# Fitting a nanobody to a CsbD-like protein

How does a binder grip a surface where oily and charged side chains sit side by side? Burying the first kind is favorable, but the second gives up its water only at a price. That is the problem posed by a mostly helical site on our target, a CsbD-like domain-containing protein from Lacipirellulaceae.

Target sequence: MSWDQIKREWAFVCQRVLLTWGKLSEDDLAFIGGDRARFIDLYEQRYGGGKARAGERIDEFAMRLTSRPQNMDRAACR

Starting nanobody: DVQLQASGGGSVQAGGSLRLSCVASQNNLGGYVMGWYRQVPGSQRERVALILKDEADYAGSVEGRFTISRDNAKNSIYLQMNNLKPEDSAVYYCRASGDKAYWGQGTQVTVSS

Modelled complex:
């Protein structure tokens, strides 16, 4: 998915993020709001390893995303 | 462990302003997402504003009227609320979220027409 799509579909995408990265809280994801730079900043703060490494992980995640809705519904990621 | 103390609520006429303050008991919250939520009776708490370091995010209903800020030297965040509307009447809660999450006590904001 492109980052424009990720922003528009953040409620769906953030449910996938919660399943992928346990150190990112629902409040972290609410702040991110589908913004790539914010995602990198919070990922780096929670997992370490620097912003370049965080960007690689997050872009790999974005490339693997499909637009298909998950059955799991959590309202917290708006 | 961490205590959040919210203050600055009160009664004001529509179009008025209030400034909320939230003081943390410890200074180890630099990586935390901090912010303000509000709740009216019978509803869930709704997000109003969040801040991480110097970057803020706002609910659409308050954007352009409210400003969140952070003073690390005072372990505090603030919410400047301008052009208040009756719809802004709620109990406002401070929150800090990182490896753990903390809520402050609510402070009542009442906006009369």
């Amino acid at each position: 998915m492109s980052w424009d799509q990720i922003k528009r579909e953040w409620a769906f995408v953030c449910q996938r993020v919660l399943l992928t990265w346990g150190k990112l809280s629902e409040d972290d994801l609410a702040f991110i709001g589908g913004d790539r730079a914010r995602f990198i900043d919070l990922y780096e703060q929670r997992y370490g390893g620097g912003k370049a490494r965080a960007g690689e992980r997050i872009d790999e995640f974005a490339m693997r995303l499909t637009s298909r809705p998950q059955n799991m519904d959590r309202a917290a990621c708006r | 462990d961490v205590q959040l103390q919210a203050s600055g609520g009160g009664s004001v006429q529509a179009g008025g302003s209030l400034r909320l303050s939230c003081v943390a008991s410890q200074n180890n919250l630099g990586g935390y997402v901090m912010g303000w939520y509000r709740q009216v009776p019978g509803s869930q708490r709704e997000r109003v504003a969040l801040i991480l370091k110097d970057e803020a995010d706002y609910a659409g209903s308050v954007e352009g009227r409210f400003t969140i800020s952070r003073d690390n030297a005072k372990n505090s965040i603030y919410l400047q609320m301008n052009n208040l509307k009756p719809e802004d009447s709620a109990v406002y809660y401070c929150r800090a979220s990182g490896d753990k999450a903390y809520w402050g006590q609510g402070t009542q904001v009442t906006v009369s027409s």

Every structure and binding verdict here is computed, and none is measured. Numbering runs sequentially along each chain, without an antibody scheme, and residues belong to the binder unless marked as the target's.

Each round mutates the template, our best design so far. We begin with the starting nanobody, whose CDR1 and CDR2 loops cover target F31 and L42 while CDR3 meets target D27.

## Round 1

Problem: What does L50→I + L52→D do to affinity?

Solution: It lowers predicted affinity sharply. In the template, both CDR2 leucines rest on target F31, with L50 also touching target A30 and L52 target L42. The variant cannot be placed reliably, so we can only infer that aspartate suits this oily patch poorly.

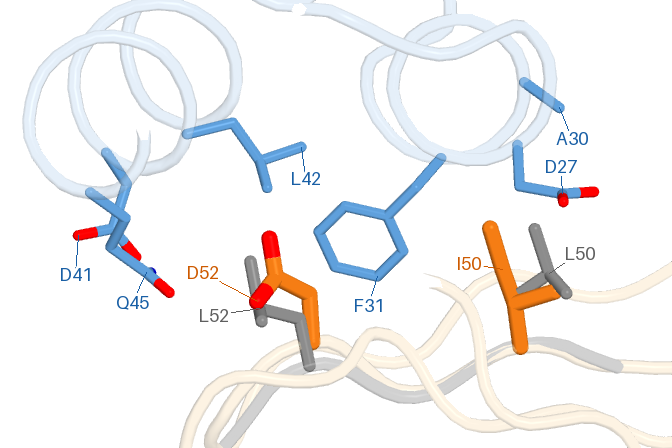
L50→I + L52→D overlaid on the template's pose near target A30, F31 and L42, with old side chains gray, new ones orange and target residues blue. Throughout, dashed lines are the polar contacts of just the one model drawn; the description keeps to bonds found in a majority of the models.

## Round 2

Problem: Is K53→G + D57→S worth making?

Solution: Probably not; binding is predicted to fall. In CDR2, K53 pairs with target D41, while D57 pairs with target R38 and touches target F31. No dependable pose emerges, but removing two salt bridges at once is a plausible cause.

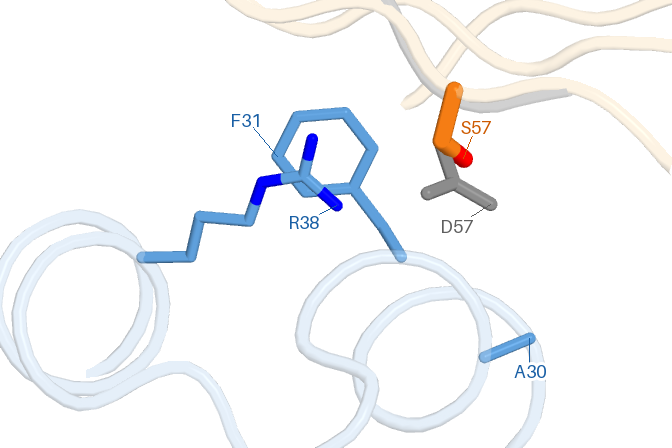
D57→S overlaid on the template's pose near target F31 and R38.

## Round 3

Problem: Is G31→T + V33→K + R95→Y likely to hurt or help?

Solution: It is predicted to hurt badly. In CDR1, G31's backbone hydrogen-bonds to target R46, and V33 lies against target F31 and L42. In CDR3, R95 pairs with target D27. The new pose is uncertain, though a charge on the oily patch and a missing salt bridge could both be costly.

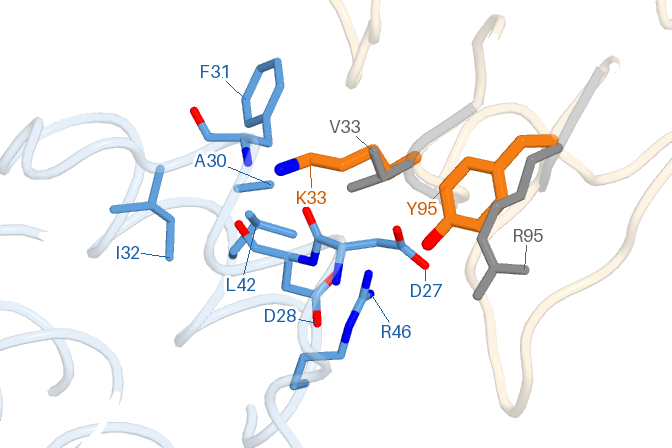
V33→K + R95→Y overlaid on the template's pose near target D27, F31 and L42.

## Round 4

Problem: How does affinity respond to L50→Y + R95→N?

Solution: Predicted affinity drops steeply, and the model settles on no convincing arrangement. Tyrosine may be too large where L50 meets target A30 and F31, and neutral asparagine cannot replace R95's salt bridge to target D27.

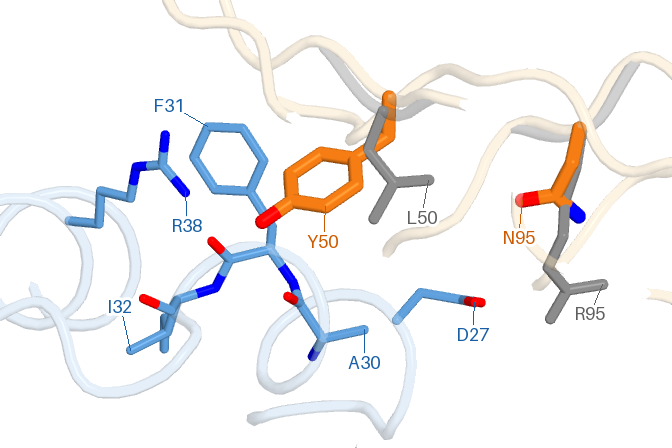
L50→Y + R95→N overlaid on the template's pose near target D27, A30 and F31.

## Round 5

Problem: Should we take Y32→W + I51→L?

Solution: Probably, yes. A gain in binding is predicted, and this becomes the template. Position 32 in CDR1 has no consistent target contact before or after, and position 51 in CDR2 only grazes target F31 either way. V33 newly touches target D27, but the contacts do not really explain the gain.

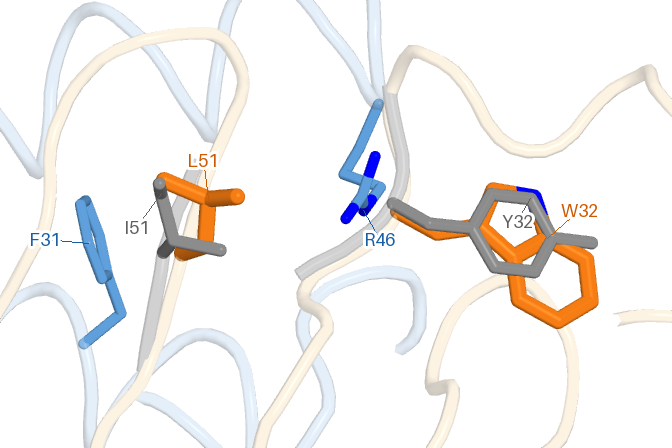
Y32→W + I51→L near target F31 and R46.

## Round 6

Problem: Would W32→Y + D57→A help or hurt the interaction?

Solution: It is predicted to hurt. A57 still touches target F31 but gives up the salt bridge to target R38, while position 32 stays off the target. Framework residues Y37 and R47 gain contacts with target D27 and A30, respectively, as V33 leaves target D27. Either mutation could be responsible.

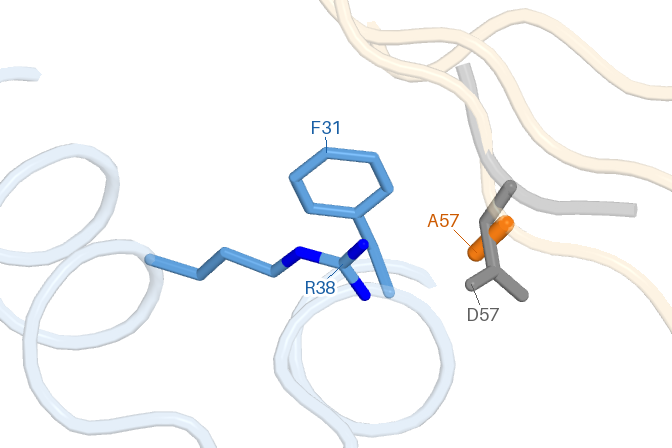
D57→A near target F31 and R38.

## Round 7

Problem: What happens to affinity with G31→P + S97→E?

Solution: It is predicted to plunge, and no trustworthy pose is found. S97 in CDR3 hydrogen-bonds to target D27, so glutamate would put acid beside acid. Proline may also distort the backbone that G31 offers target R46.

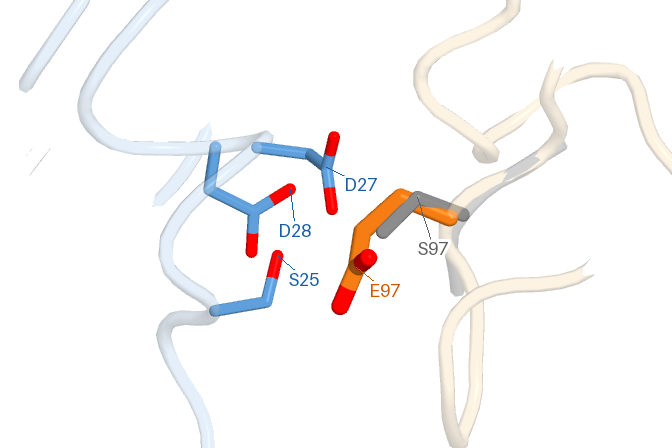
S97→E overlaid on the template's pose near target S25, D27 and D28.

## Round 8

Problem: Is L51→I + L52→F + D57→A worth it?

Solution: Probably, yes. A large gain in binding is predicted, giving us a new template. F52 keeps leucine's contacts with target F31 and L42 and extends to target D41 and Q45. Position 51 remains marginal, and A57 again keeps target F31 while releasing target R38. V33, Y37 and R47 also gain contacts.

The broad ring is the appealing explanation, although three mutations arrive together. Notice that D57→A also appears in round 6, so its presence alone does not decide the outcome.

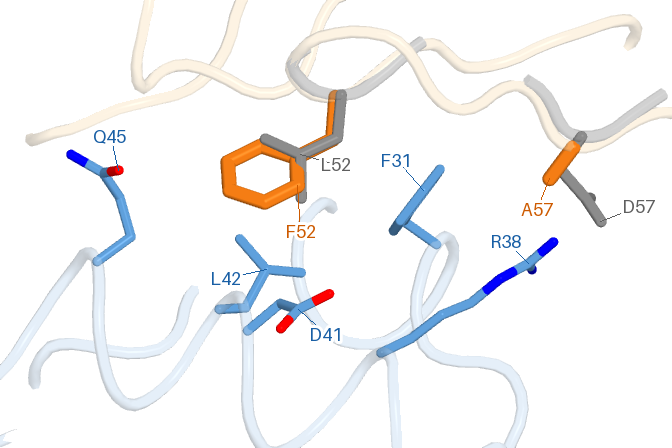
L52→F + D57→A near target F31, R38, D41, L42 and Q45.

## Round 9

Problem: Is E55→W + A57→W likely to help or hurt?

Solution: It is expected to hurt a great deal. In CDR2, W55 touches target F31, A37 and R38 but lacks glutamate's salt bridge to that arginine. W57 reaches only target F31, as alanine does. R47 gains a salt bridge to target D27, yet V33 loses target F31 and L42, and L50 loses target A30. The two large rings may disturb the existing fit.

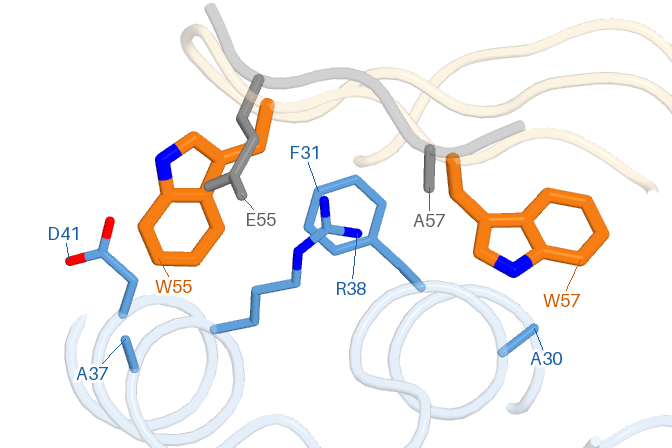
E55→W + A57→W near target F31, A37 and R38.

## Round 10

Problem: What does I51→R + S97→D + G98→Y do to affinity?

Solution: It lowers predicted affinity. R51 stays peripheral. In CDR3, Y98 gains what glycine lacks, a hydrogen bond to the backbone of target Q45 and contact with target R46, and R47 pairs with target D27. However, D97 keeps serine's bond to target S25 while losing the one to target D27, and brings negative charge near target D27 and D28. V33 also loses its packing. These costs seem to outweigh the additions.

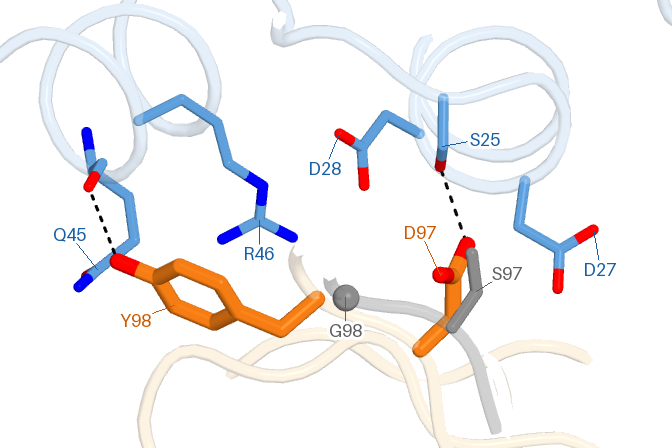
S97→D + G98→Y near target D27, D28, Q45 and R46.

## Round 11

Problem: Is there a case for E55→D + A101→R?

Solution: Probably, yes. Binding is predicted to improve, and both mutations enter the template. The shorter D55 keeps the salt bridge to target R38 and contact with target F31, without glutamate's close approach to target D41. R101 in CDR3 brushes target S25 and D27, where alanine brushes only the latter. R47 loses a hydrogen bond to the backbone of target R78. Less repulsion at 55, or more positive charge near the target's acids, could explain the gain.

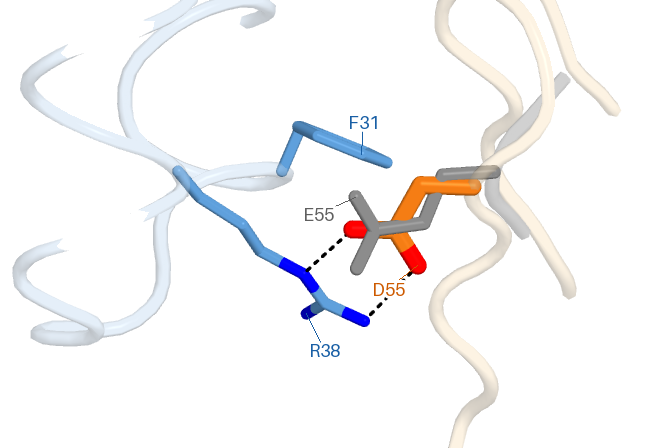
E55→D near target F31 and R38.

## Round 12

Problem: Will G31→N + W32→Y + S97→G hurt or help?

Solution: It is predicted to hurt considerably. N31 keeps the backbone bond to target R46 and adds a hydrogen bond to target Q45. Either ring at 32 only skims target R46, and R47 regains target R78. Glycine at 97, though, forfeits serine's bonds to target S25 and D27, the most visible loss.

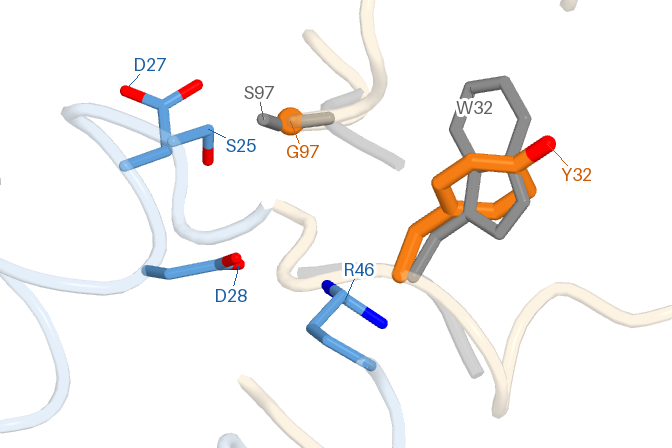
W32→Y + S97→G near target S25, D27 and R46.

## Round 13

Problem: Where does G31→L + S97→D take affinity?

Solution: Far lower, the model predicts. L31 keeps the bond to target R46 and adds contact with target Q45, while R101 pairs with target E26. D97 hydrogen-bonds to target S25 and the backbone of target D27, but its charge sits beside that aspartate's. Hydrogen bonds may not repay such repulsion.

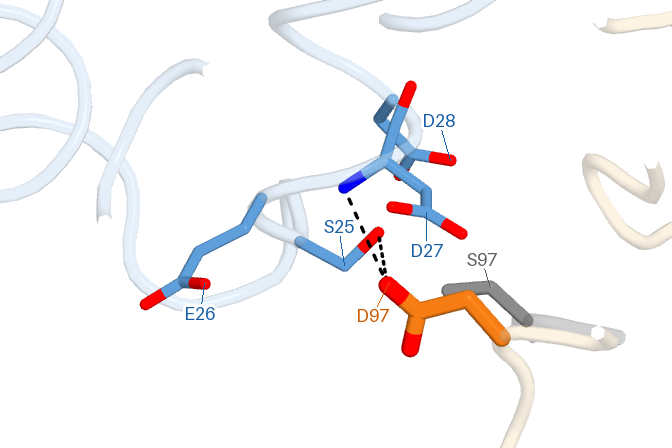
S97→D near target S25, E26 and D27.

## Round 14

Problem: Does G31→K + F52→I pay off?

Solution: Probably not; a large fall in binding is predicted. K31 offers only the same backbone bond to target R46. I52 keeps target F31 and L42 but misses target D41 and Q45. V33 loses target F31 and L42, and K53's hydrogen bond to target Q45 gives way to simple packing. The ring may therefore support its neighbors too, though lysine could share the blame.

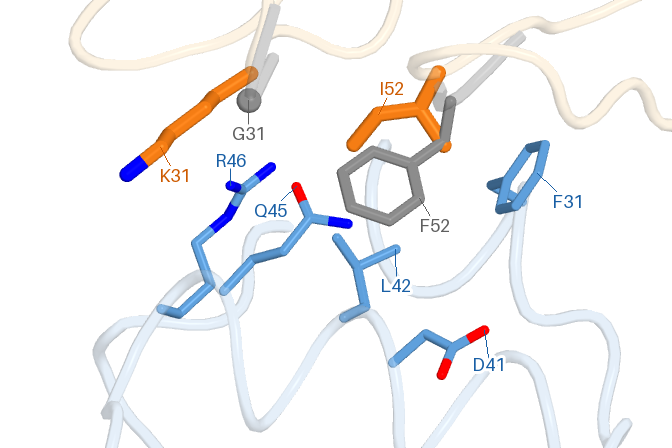
G31→K + F52→I near target F31, L42, Q45 and R46.

## Round 15

Problem: Is L50→P + F52→L + S97→A likely to hurt or help?

Solution: It is expected to hurt severely. P50 keeps target F31 but loses target A30, L52 falls short of target D41 and Q45, and A97 has no hydroxyl for target S25 and D27. V33 also leaves target D27 and D28, and K53 loses its bond to target Q45. With so much removed, we cannot single out a cause.

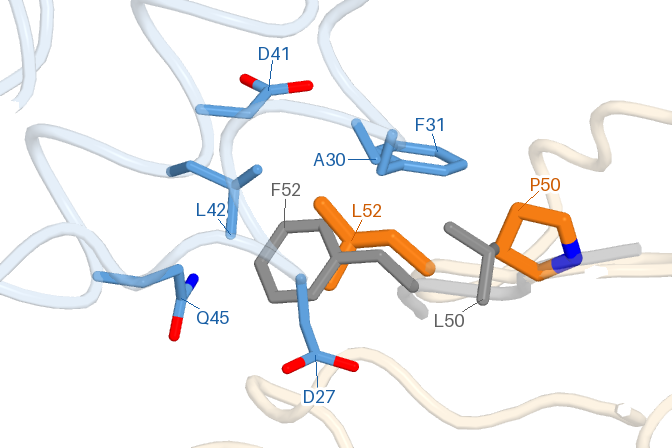
L50→P + F52→L near target A30, F31, D41 and Q45.

## Round 16

Problem: What does G31→N + S97→N do to affinity?

Solution: It lowers predicted affinity. N31 keeps the bond to target R46 and rests against target Q45. N97 bonds to target S25 but no longer to target D27, and Y37 loses its bond to that aspartate too. Even a neutral polar group may fit less well than serine's small hydroxyl.

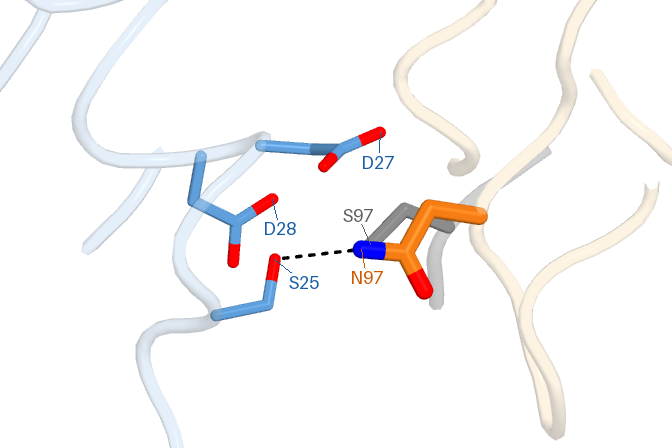
S97→N near target S25, D27 and D28.

## Round 17

Problem: Is R95→Y + S97→E worth trying?

Solution: Probably not; binding is predicted to fall steeply. Y95 replaces the salt bridge to target D27 with a hydrogen bond. E97 bonds only to target S25 and lies near target D27 and D28. R47 and R101 both pair with target D27, but V33 loses much of its packing. Removing a positive charge and adding a negative one presumably suits this acidic corner poorly.

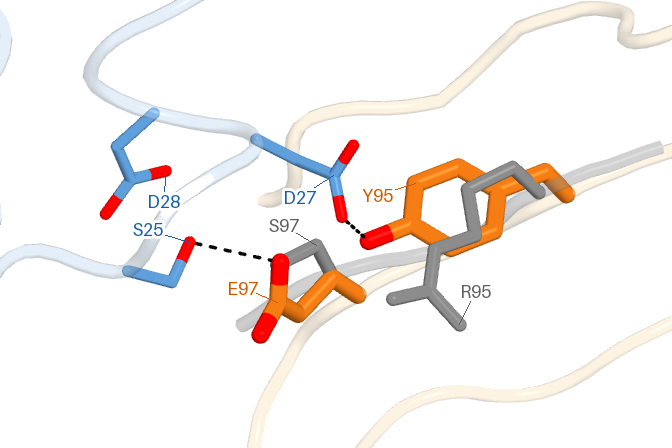
R95→Y + S97→E near target S25, D27 and D28.

## Round 18

Problem: Would G31→H + A56→F + S97→D help or hurt?

Solution: It is predicted to hurt greatly. H31 keeps the bond to target R46 and adds packing and a hydrogen bond at target Q45. F56 in CDR2 makes only alanine's backbone bond to target R38. D97 again trades a hydrogen bond to target D27 for like charge near target D27 and D28, making it the leading suspect.

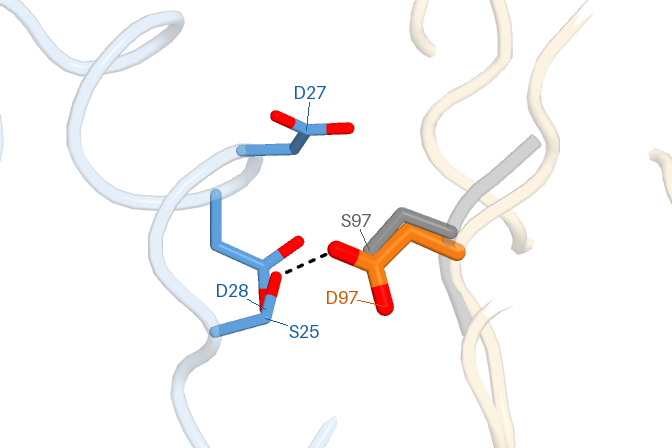
S97→D near target S25, D27 and D28.

## What this target wants

The best design is the template from round 11, carrying Y32→W + L52→F + E55→D + D57→A + A101→R. Its modelled interface is confident, and it is predicted to bind far better than the start.

Final nanobody: DVQLQASGGGSVQAGGSLRLSCVASQNNLGGWVMGWYRQVPGSQRERVALIFKDDAAYAGSVEGRFTISRDNAKNSIYLQMNNLKPEDSAVYYCRASGDKRYWGQGTQVTVSS

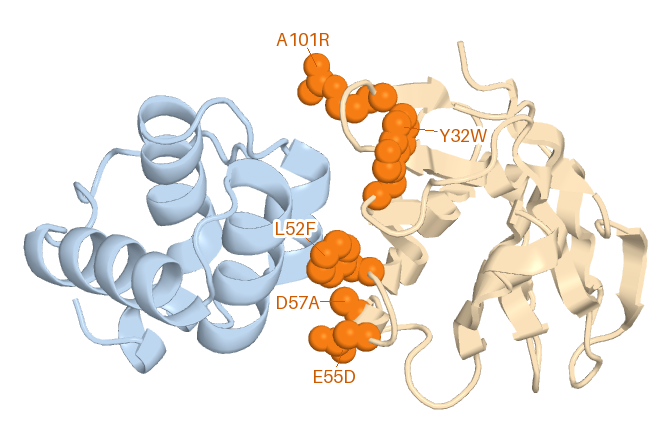
The whole final complex, with the target pale blue, the binder pale orange and side chains that differ from the start as orange spheres.

Since mutations always come in groups, each preference is an inference. Over target A30, F31 and L42, the predictions favor a fitted nonpolar cover: V33, L50, a small A57 and an aromatic F52 that also reaches target D41 and Q45.

Around that patch, they favor complementary partners. Target R38 takes a short acid at 55 and the backbone of A56, and target Q45 takes a hydrogen bond from K53. Target D27 takes the positive charge of R95 and the hydroxyls of Y37 and S97, the last also bonding to target S25. G31's backbone serves target R46. W32 and R101 accompany predicted gains but make little direct contact.

The predictions argue against acids at 97, charges at 33 or 52, a smaller side chain at 52, paired tryptophans at 55 and 57, and removing R95. Every variant that replaces G31 or S97 fares worse, even when it adds contacts, so keep both small residues in place.